# Reading a Nanobody Interface on Bacterial Methionine–tRNA Ligase

## The target and its site

The target is a stretch of bacterial methionine–tRNA ligase, the enzyme that loads methionine onto its tRNA.

Target sequence: MSEAGKTEPVVPHPPTPPAAPAQAAQATIEDFQRLAFRVGIITAAADHPNADRLLVLTVDIGEGQPRQVVAGIRGSYEAASLVGKHVVVVANLKPAMLRGVESQGMVLAASDGTSLVLVSPEKPVPAGRPVK

The binder is a nanobody, numbered sequentially along its chain.

Starting design: QVQLVESGGGLVQAGGSLRLSCAASGFTVSRYQMRWYRQAPGKEREWVAAISRGDGPTYYADSVKGRFTISRDNAKNTVYLQMNSLKPEDTAVYYCNVFINPTTNKLTNYWGQGTQVTVSA

Folding the sequences together gives this model.
């Protein structure tokens, strides 16, 4: 969760048991194209110093300097197991502070209901290549 | 050998100011994001401020925005926390922190020993 300091609108809710989550509004292809998805390679990882569910990753996305990315996957991965893994990074998010550590992107993960699983290219792809 | 040494803490009246220093050795402060955390007795450690590597931005926890300023002096290899308009709630041990990934596949977390700040009513 990289949503530090954001104020969300208040939406009134009736006092009833929680309903199933609402479906997201449909997005256009232009909405999708606003995001820059890139292949990344994790080059280092460590536990977050101040949050028990976060890992701090360095991720090569072909920019000459790796990015620092904070990811909520600590319960599903140990830091040592991540080096060398290919991931998909959302590269054009504004940097966010997550409990004192700057995150310069987001790695995609899927949930199987209990664990998070990183999203990765099926075959090797160089760091920095676009994902469409 | 990476080392962080905090200094500049002390006793100050509410409304006063202090400047904390974090002197670094074994690495160049401008190459890494540097952070301040604080921990009050009986509470969890909380993040206070960060300064990005190079010419990147500074960041602040909501509780200190407008009162605290993080800065860096590259010639002295030192990070500062200027604390103005201090409140009793700011009483804590203040710690400097860095992650270093020098070119290996290991990201190592370093902390200083801390410096006590006490703000009296």

The site mixes nonpolar strand residues (A46, V56, M97, V101) with loop residues P49, N50, R99 and G100, and an acid, E102, lies at one side. In the starting design, CDR1 and CDR2 reach E102 and its neighbors, while CDR3 covers A46, V56 and P49. Every structure and every ranking here comes from a computational model, not an experiment, so whether any of these designs binds is unknown.

## CDR2 beside E102

The first candidate carries S52D/R53G, two neighboring CDR2 replacements. It is disfavored by the calculation, and the starting design stays the best so far. Before the change, S52 has only marginal contact with the target's E102, and R53 hydrogen-bonds to Q65. Afterwards the model cannot place the binder reliably. Aspartate adds negative charge near an acid and glycine has no side chain to reach Q65, so either could plausibly hurt.

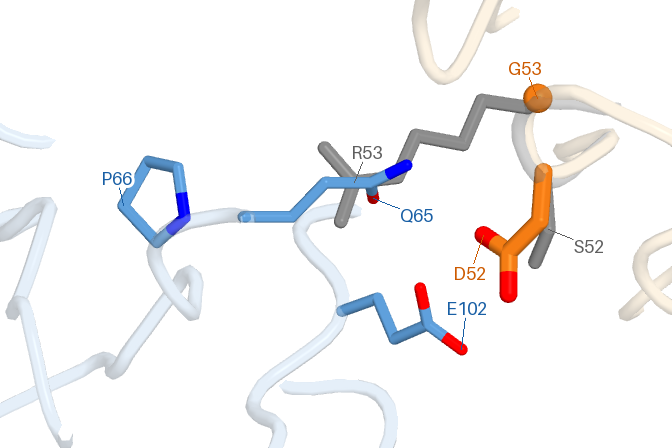
S52D/R53G laid onto the earlier design's pose, near target residues Q65, P66 and E102; old side chains are gray, new ones orange and target residues blue. Dashes in these pictures mark polar contacts in a single prediction; some don't hold up in repeat predictions, and the text doesn't count them.

## CDR1 and CDR3 across the strands

Next comes Q33E/F99H, one replacement in CDR1 and one in CDR3. This candidate outperforms the starting design in silico, and both changes are carried forward. E33 keeps the hydrogen bond to the backbone of E102 and gains one to Q68, despite its like charge close to E102. H99 still rests against P49 and V56, as F99 did, and adds a hydrogen bond to the backbone of D47. The added polar contacts may explain the gain, but the pair does not show which change matters.

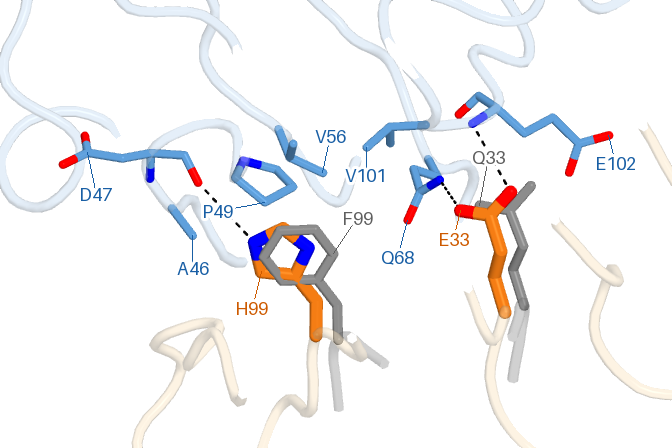
Q33E/F99H, near target residues D47, P49, V56, Q68 and E102.

R35Y/Y59M alters CDR1 and CDR2 together. By the score it is far inferior to the best design so far, which is kept. R35 had hydrogen-bonded to the backbone of G100 and lain against V101; Y59 had touched M97 and E102 and hydrogen-bonded to E102. Neither new side chain has a dependable placement. Methionine has no hydroxyl to offer E102, and tyrosine lacks arginine's charge, so both losses may contribute.

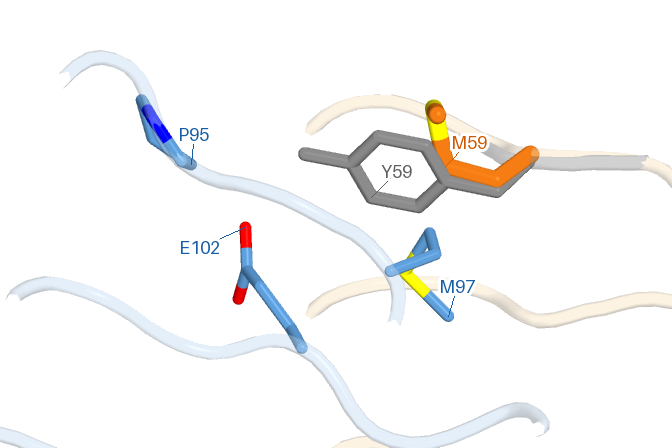
Y59M laid onto the earlier design's pose, near target residues P95, M97 and E102.

The following candidate, H99L/N101Q, changes two CDR3 positions. The calculation favors it strongly, and both replacements join the best design so far. L99 gives up histidine's hydrogen bond to D47 and its contact with P49, but touches V56 and V101. Q101 settles against A44, where N101 had little contact. Elsewhere, R35 now also meets G100, and A50 meets M97. A nonpolar leucine plausibly suits the valines better than histidine does, although Q101 may share the credit.

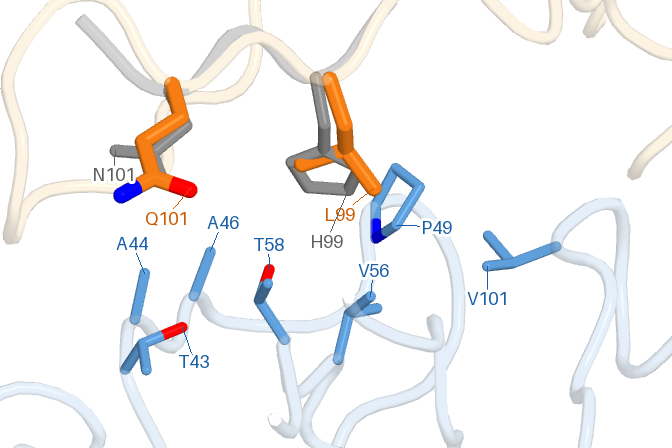
H99L/N101Q, near target residues A44, P49, V56 and V101.

E33W/R35Y places two aromatic side chains in CDR1. It underperforms in silico by a large margin, so E33 and R35 remain. E33 had hydrogen-bonded to Q68 and to the backbone of E102, while R35 bonded to the backbone of G100 and lay against G100 and V101. The model no longer gives a trustworthy arrangement. Tryptophan cannot replace the carboxylate's polar contacts, which is one likely reason, but the two changes are not separated.

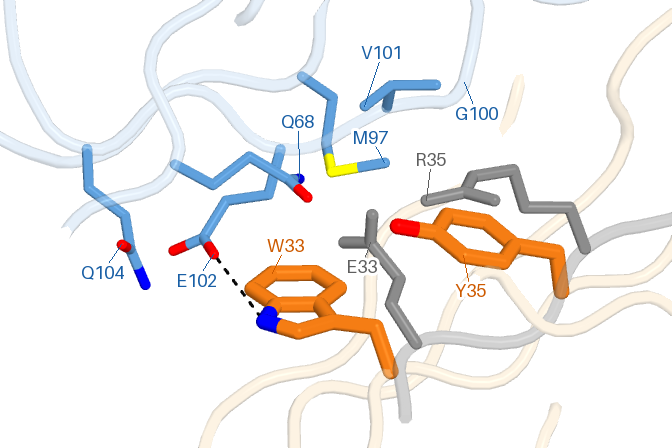
E33W/R35Y, near target residues Q68, G100, V101 and E102.

R35W/L107F pairs a CDR1 replacement with one in CDR3. It too is far inferior by the score, and the best design so far is unchanged. L107 had nestled against A45, A46 and V56, and R35 had held G100 and V101; neither replacement is placed with confidence. Both new side chains are bulky aromatics, and their size may be part of the problem.

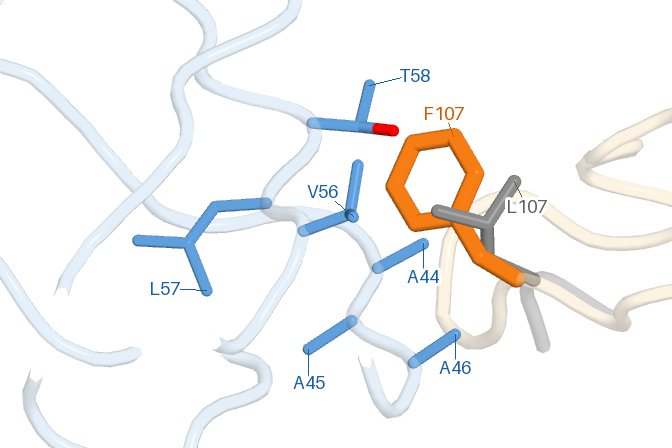
L107F laid onto the earlier design's pose, near target residues A45, A46 and V56.

## Position 100 and its neighbors in CDR3

I100V is a single replacement that trims one carbon from a CDR3 side chain. The calculation favors it, and V100 is carried forward. Neither isoleucine nor valine has a lasting contact with the target. Around it, Y59 regains its contact with E102, while Y37 loses P49, L99 loses V101 and L107 loses V56. These shifts do not account for the improvement.

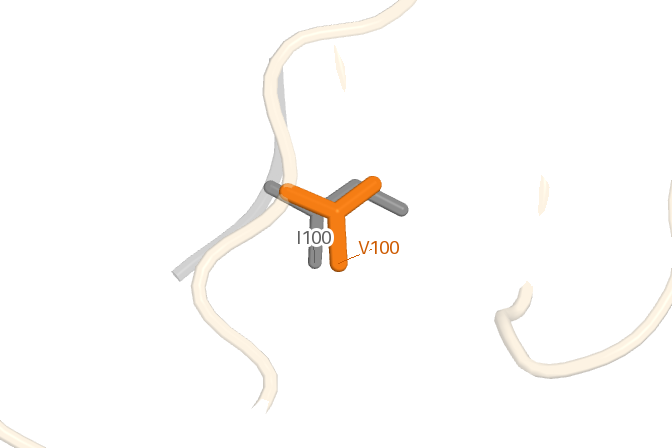
I100V, with no target residue close enough to be drawn.

## Arginine 35 and the CDR3 asparagines

R35I/N105A combines CDR1 and CDR3 again. The candidate is disfavored by a wide margin, leaving the best design so far in place. R35's hydrogen bond to the backbone of G100 and N105's contact with V83 both lose their reliable footing. Isoleucine is nonpolar and cannot make arginine's hydrogen bond, a plausible cause, though N105A may also contribute.

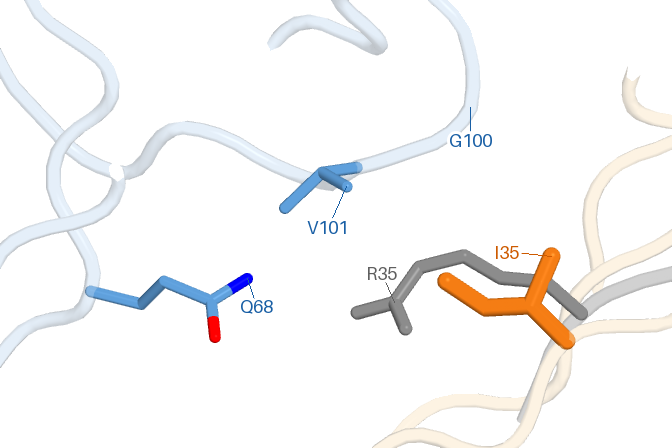
R35I, near target residues Q68, G100 and V101.

R35S/N109K gives the same two loops a different pair. In silico it falls far short of the best design so far, and neither change is kept. S35 finds no stable partner on the target. K109 still touches P49 but loses N109's hydrogen bond to the backbone of D47. The whole binder shifts: Y37 and R45 lose their contacts with N50, while S52 gains a hydrogen bond to E102. Serine is probably too short to stand in for arginine, but the part played by K109 is unresolved.

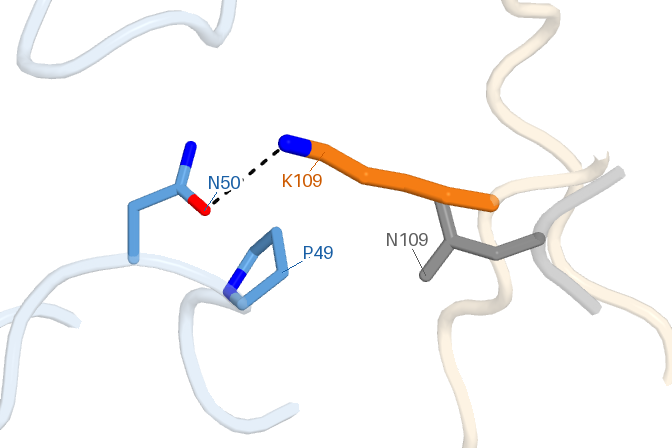
N109K, with the old binder laid onto the new pose, near target residues P49 and N50.

## The nonpolar patch under CDR2 and CDR3

A50K/L107F changes one side chain in CDR2 and one in CDR3. By the score it is much inferior, so A50 and L107 stay. A50 had sat against M97, and L107 against A45 and A46; the variant yields no dependable pose. Lysine brings length and charge to a nonpolar neighbor, while phenylalanine is again larger than leucine, and either may disturb the fit.

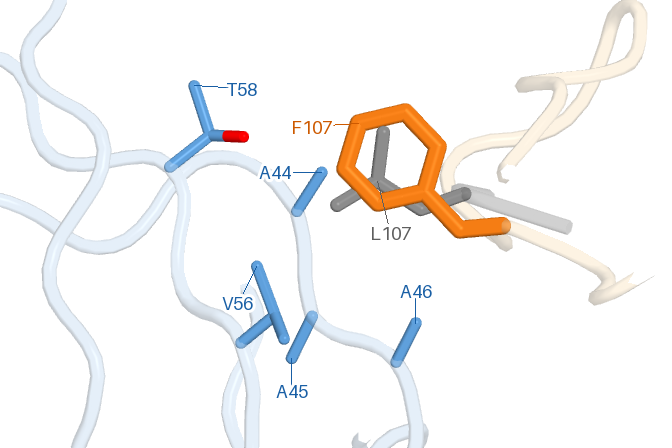
L107F, near target residues A45, A46 and V56.

E33Q/L99W restores the starting design's glutamine in CDR1 and puts tryptophan in CDR3. It is strongly disfavored by the calculation, and the best design so far stands. E33's bonds to Q68 and the backbone of E102, and L99's contact with V56, are no longer modelled with confidence. Tryptophan's bulk may not suit the place leucine occupies, but the pairing leaves Q33's effect open.

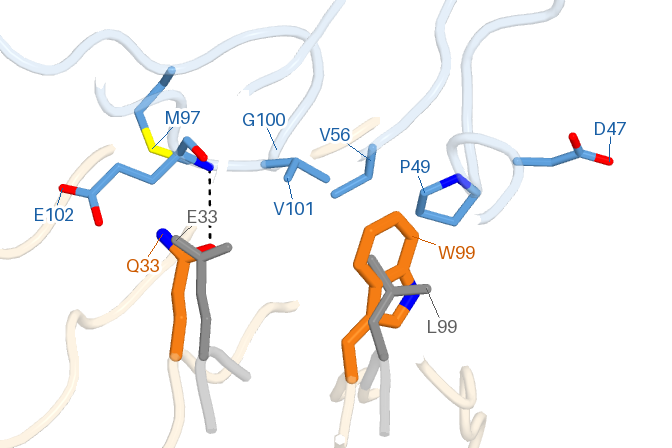
E33Q/L99W, near target residues V56, M97, V101 and E102.

## CDR2 and the acid

R53F/Y59D replaces two CDR2 side chains. The candidate is far inferior in the calculation, and both original residues are retained. R53 had lain along Q65, while Y59 had touched M97 and hydrogen-bonded to E102. No reliable pose survives. An aspartate facing E102 sets like charge against like charge, a probable penalty, though R53F could add its own.

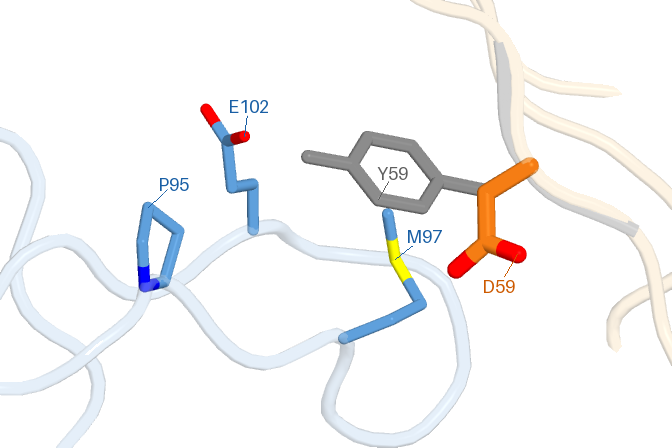
Y59D laid onto the earlier design's pose, near target residues P95, M97 and E102.

S52A/Y59H also falls in CDR2. It scores level with the best design so far, which is therefore kept. H59 holds on to M97 but loses tyrosine's contact and hydrogen bond with E102; A52 has no lasting contact, and S52 had little to lose. The contacts do not show why the lost bond costs nothing overall.

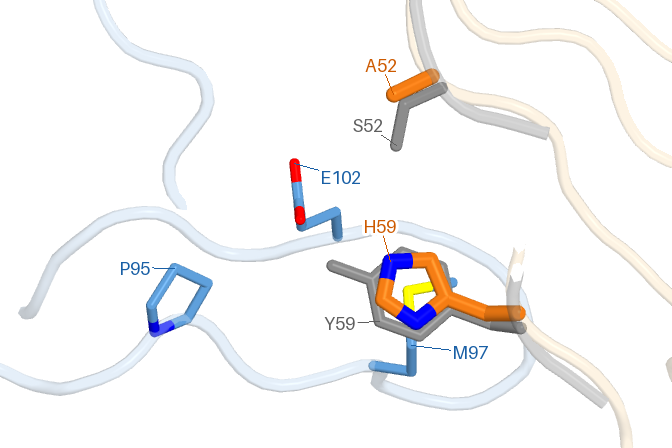
S52A/Y59H, near target residues P95, M97 and E102.

S52T/P57R makes another pair of CDR2 replacements. It outperforms the best design so far, and both changes are carried forward. T52 touches E102 only marginally, as S52 did. P57 also had slight contact there, whereas R57 forms a salt bridge with E102. That pairing of opposite charges is the likeliest source of the gain, although T52 is not tested apart from it.

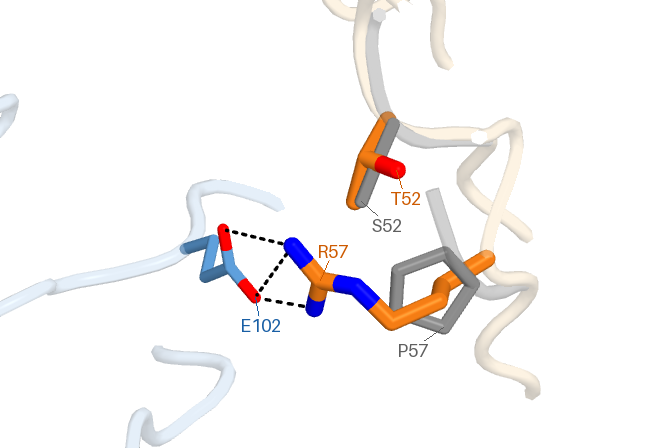
S52T/P57R, near target residue E102.

## Position 99 in CDR3

L99H is a lone replacement that brings histidine back to CDR3. It is disfavored by the calculation, so leucine remains. H99 recovers the hydrogen bond to the backbone of D47 and the contact with P49, and still touches V56. In exchange, R35 loses its contact with G100, A50 loses M97, and N109 loses its own bond to D47. Histidine's polar gain apparently does not repay what its neighbors give up.

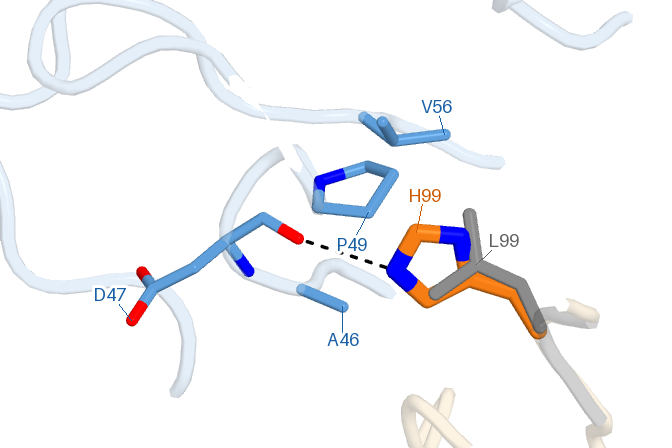
L99H, near target residues A46, D47, P49 and V56.

## The whole interface

The best design overall carries Q33E, S52T, P57R, F99L, I100V and N101Q, and it is predicted to be far superior to the starting design.

Final design: QVQLVESGGGLVQAGGSLRLSCAASGFTVSRYEMRWYRQAPGKEREWVAAITRGDGRTYYADSVKGRFTISRDNAKNTVYLQMNSLKPEDTAVYYCNVLVQPTTNKLTNYWGQGTQVTVSA

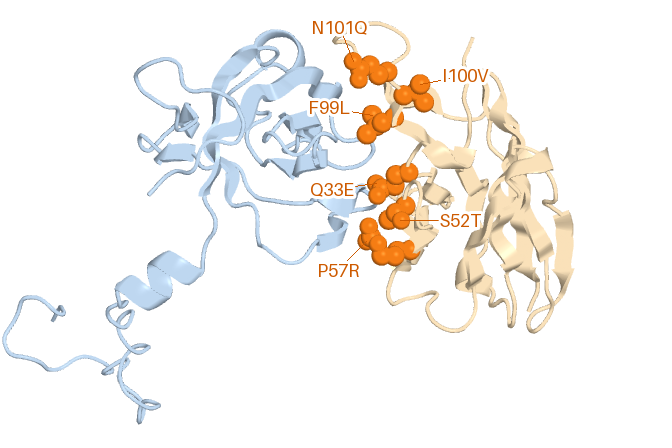
The whole final complex, target pale blue and binder pale orange, with the side chains that differ from the start as orange spheres.

## What this target wants from a binder

Near E102, the predictions favor a positive side chain at 57, where arginine makes a salt bridge. They also favor glutamate at 33, which shows that an acid can be tolerated there when it hydrogen-bonds to Q68 and the backbone of E102. Aspartate at 52 or 59 appears only in losing pairs, so further acids look risky. Tyrosine at 59 is a sound choice, but histidine there, paired with S52A, costs nothing.

At 35, arginine is the safest choice: tyrosine, tryptophan, isoleucine and serine all fall far behind, though always alongside a second change. Arginine at 53 is likewise best kept, with the same caveat.

Over the nonpolar strands, the predictions favor leucine at 99, with the comparison against histidine standing on its own, and leucine at 107, where phenylalanine fails in two different pairs. A small residue at 50 fits beside M97, and asparagines at 105 and 109 are prudent to keep. Valine at 100 helps for reasons the contacts do not reveal. The framework residues Y37, R45, W47 and W111 also touch the target, but they are never varied, so their importance remains untested.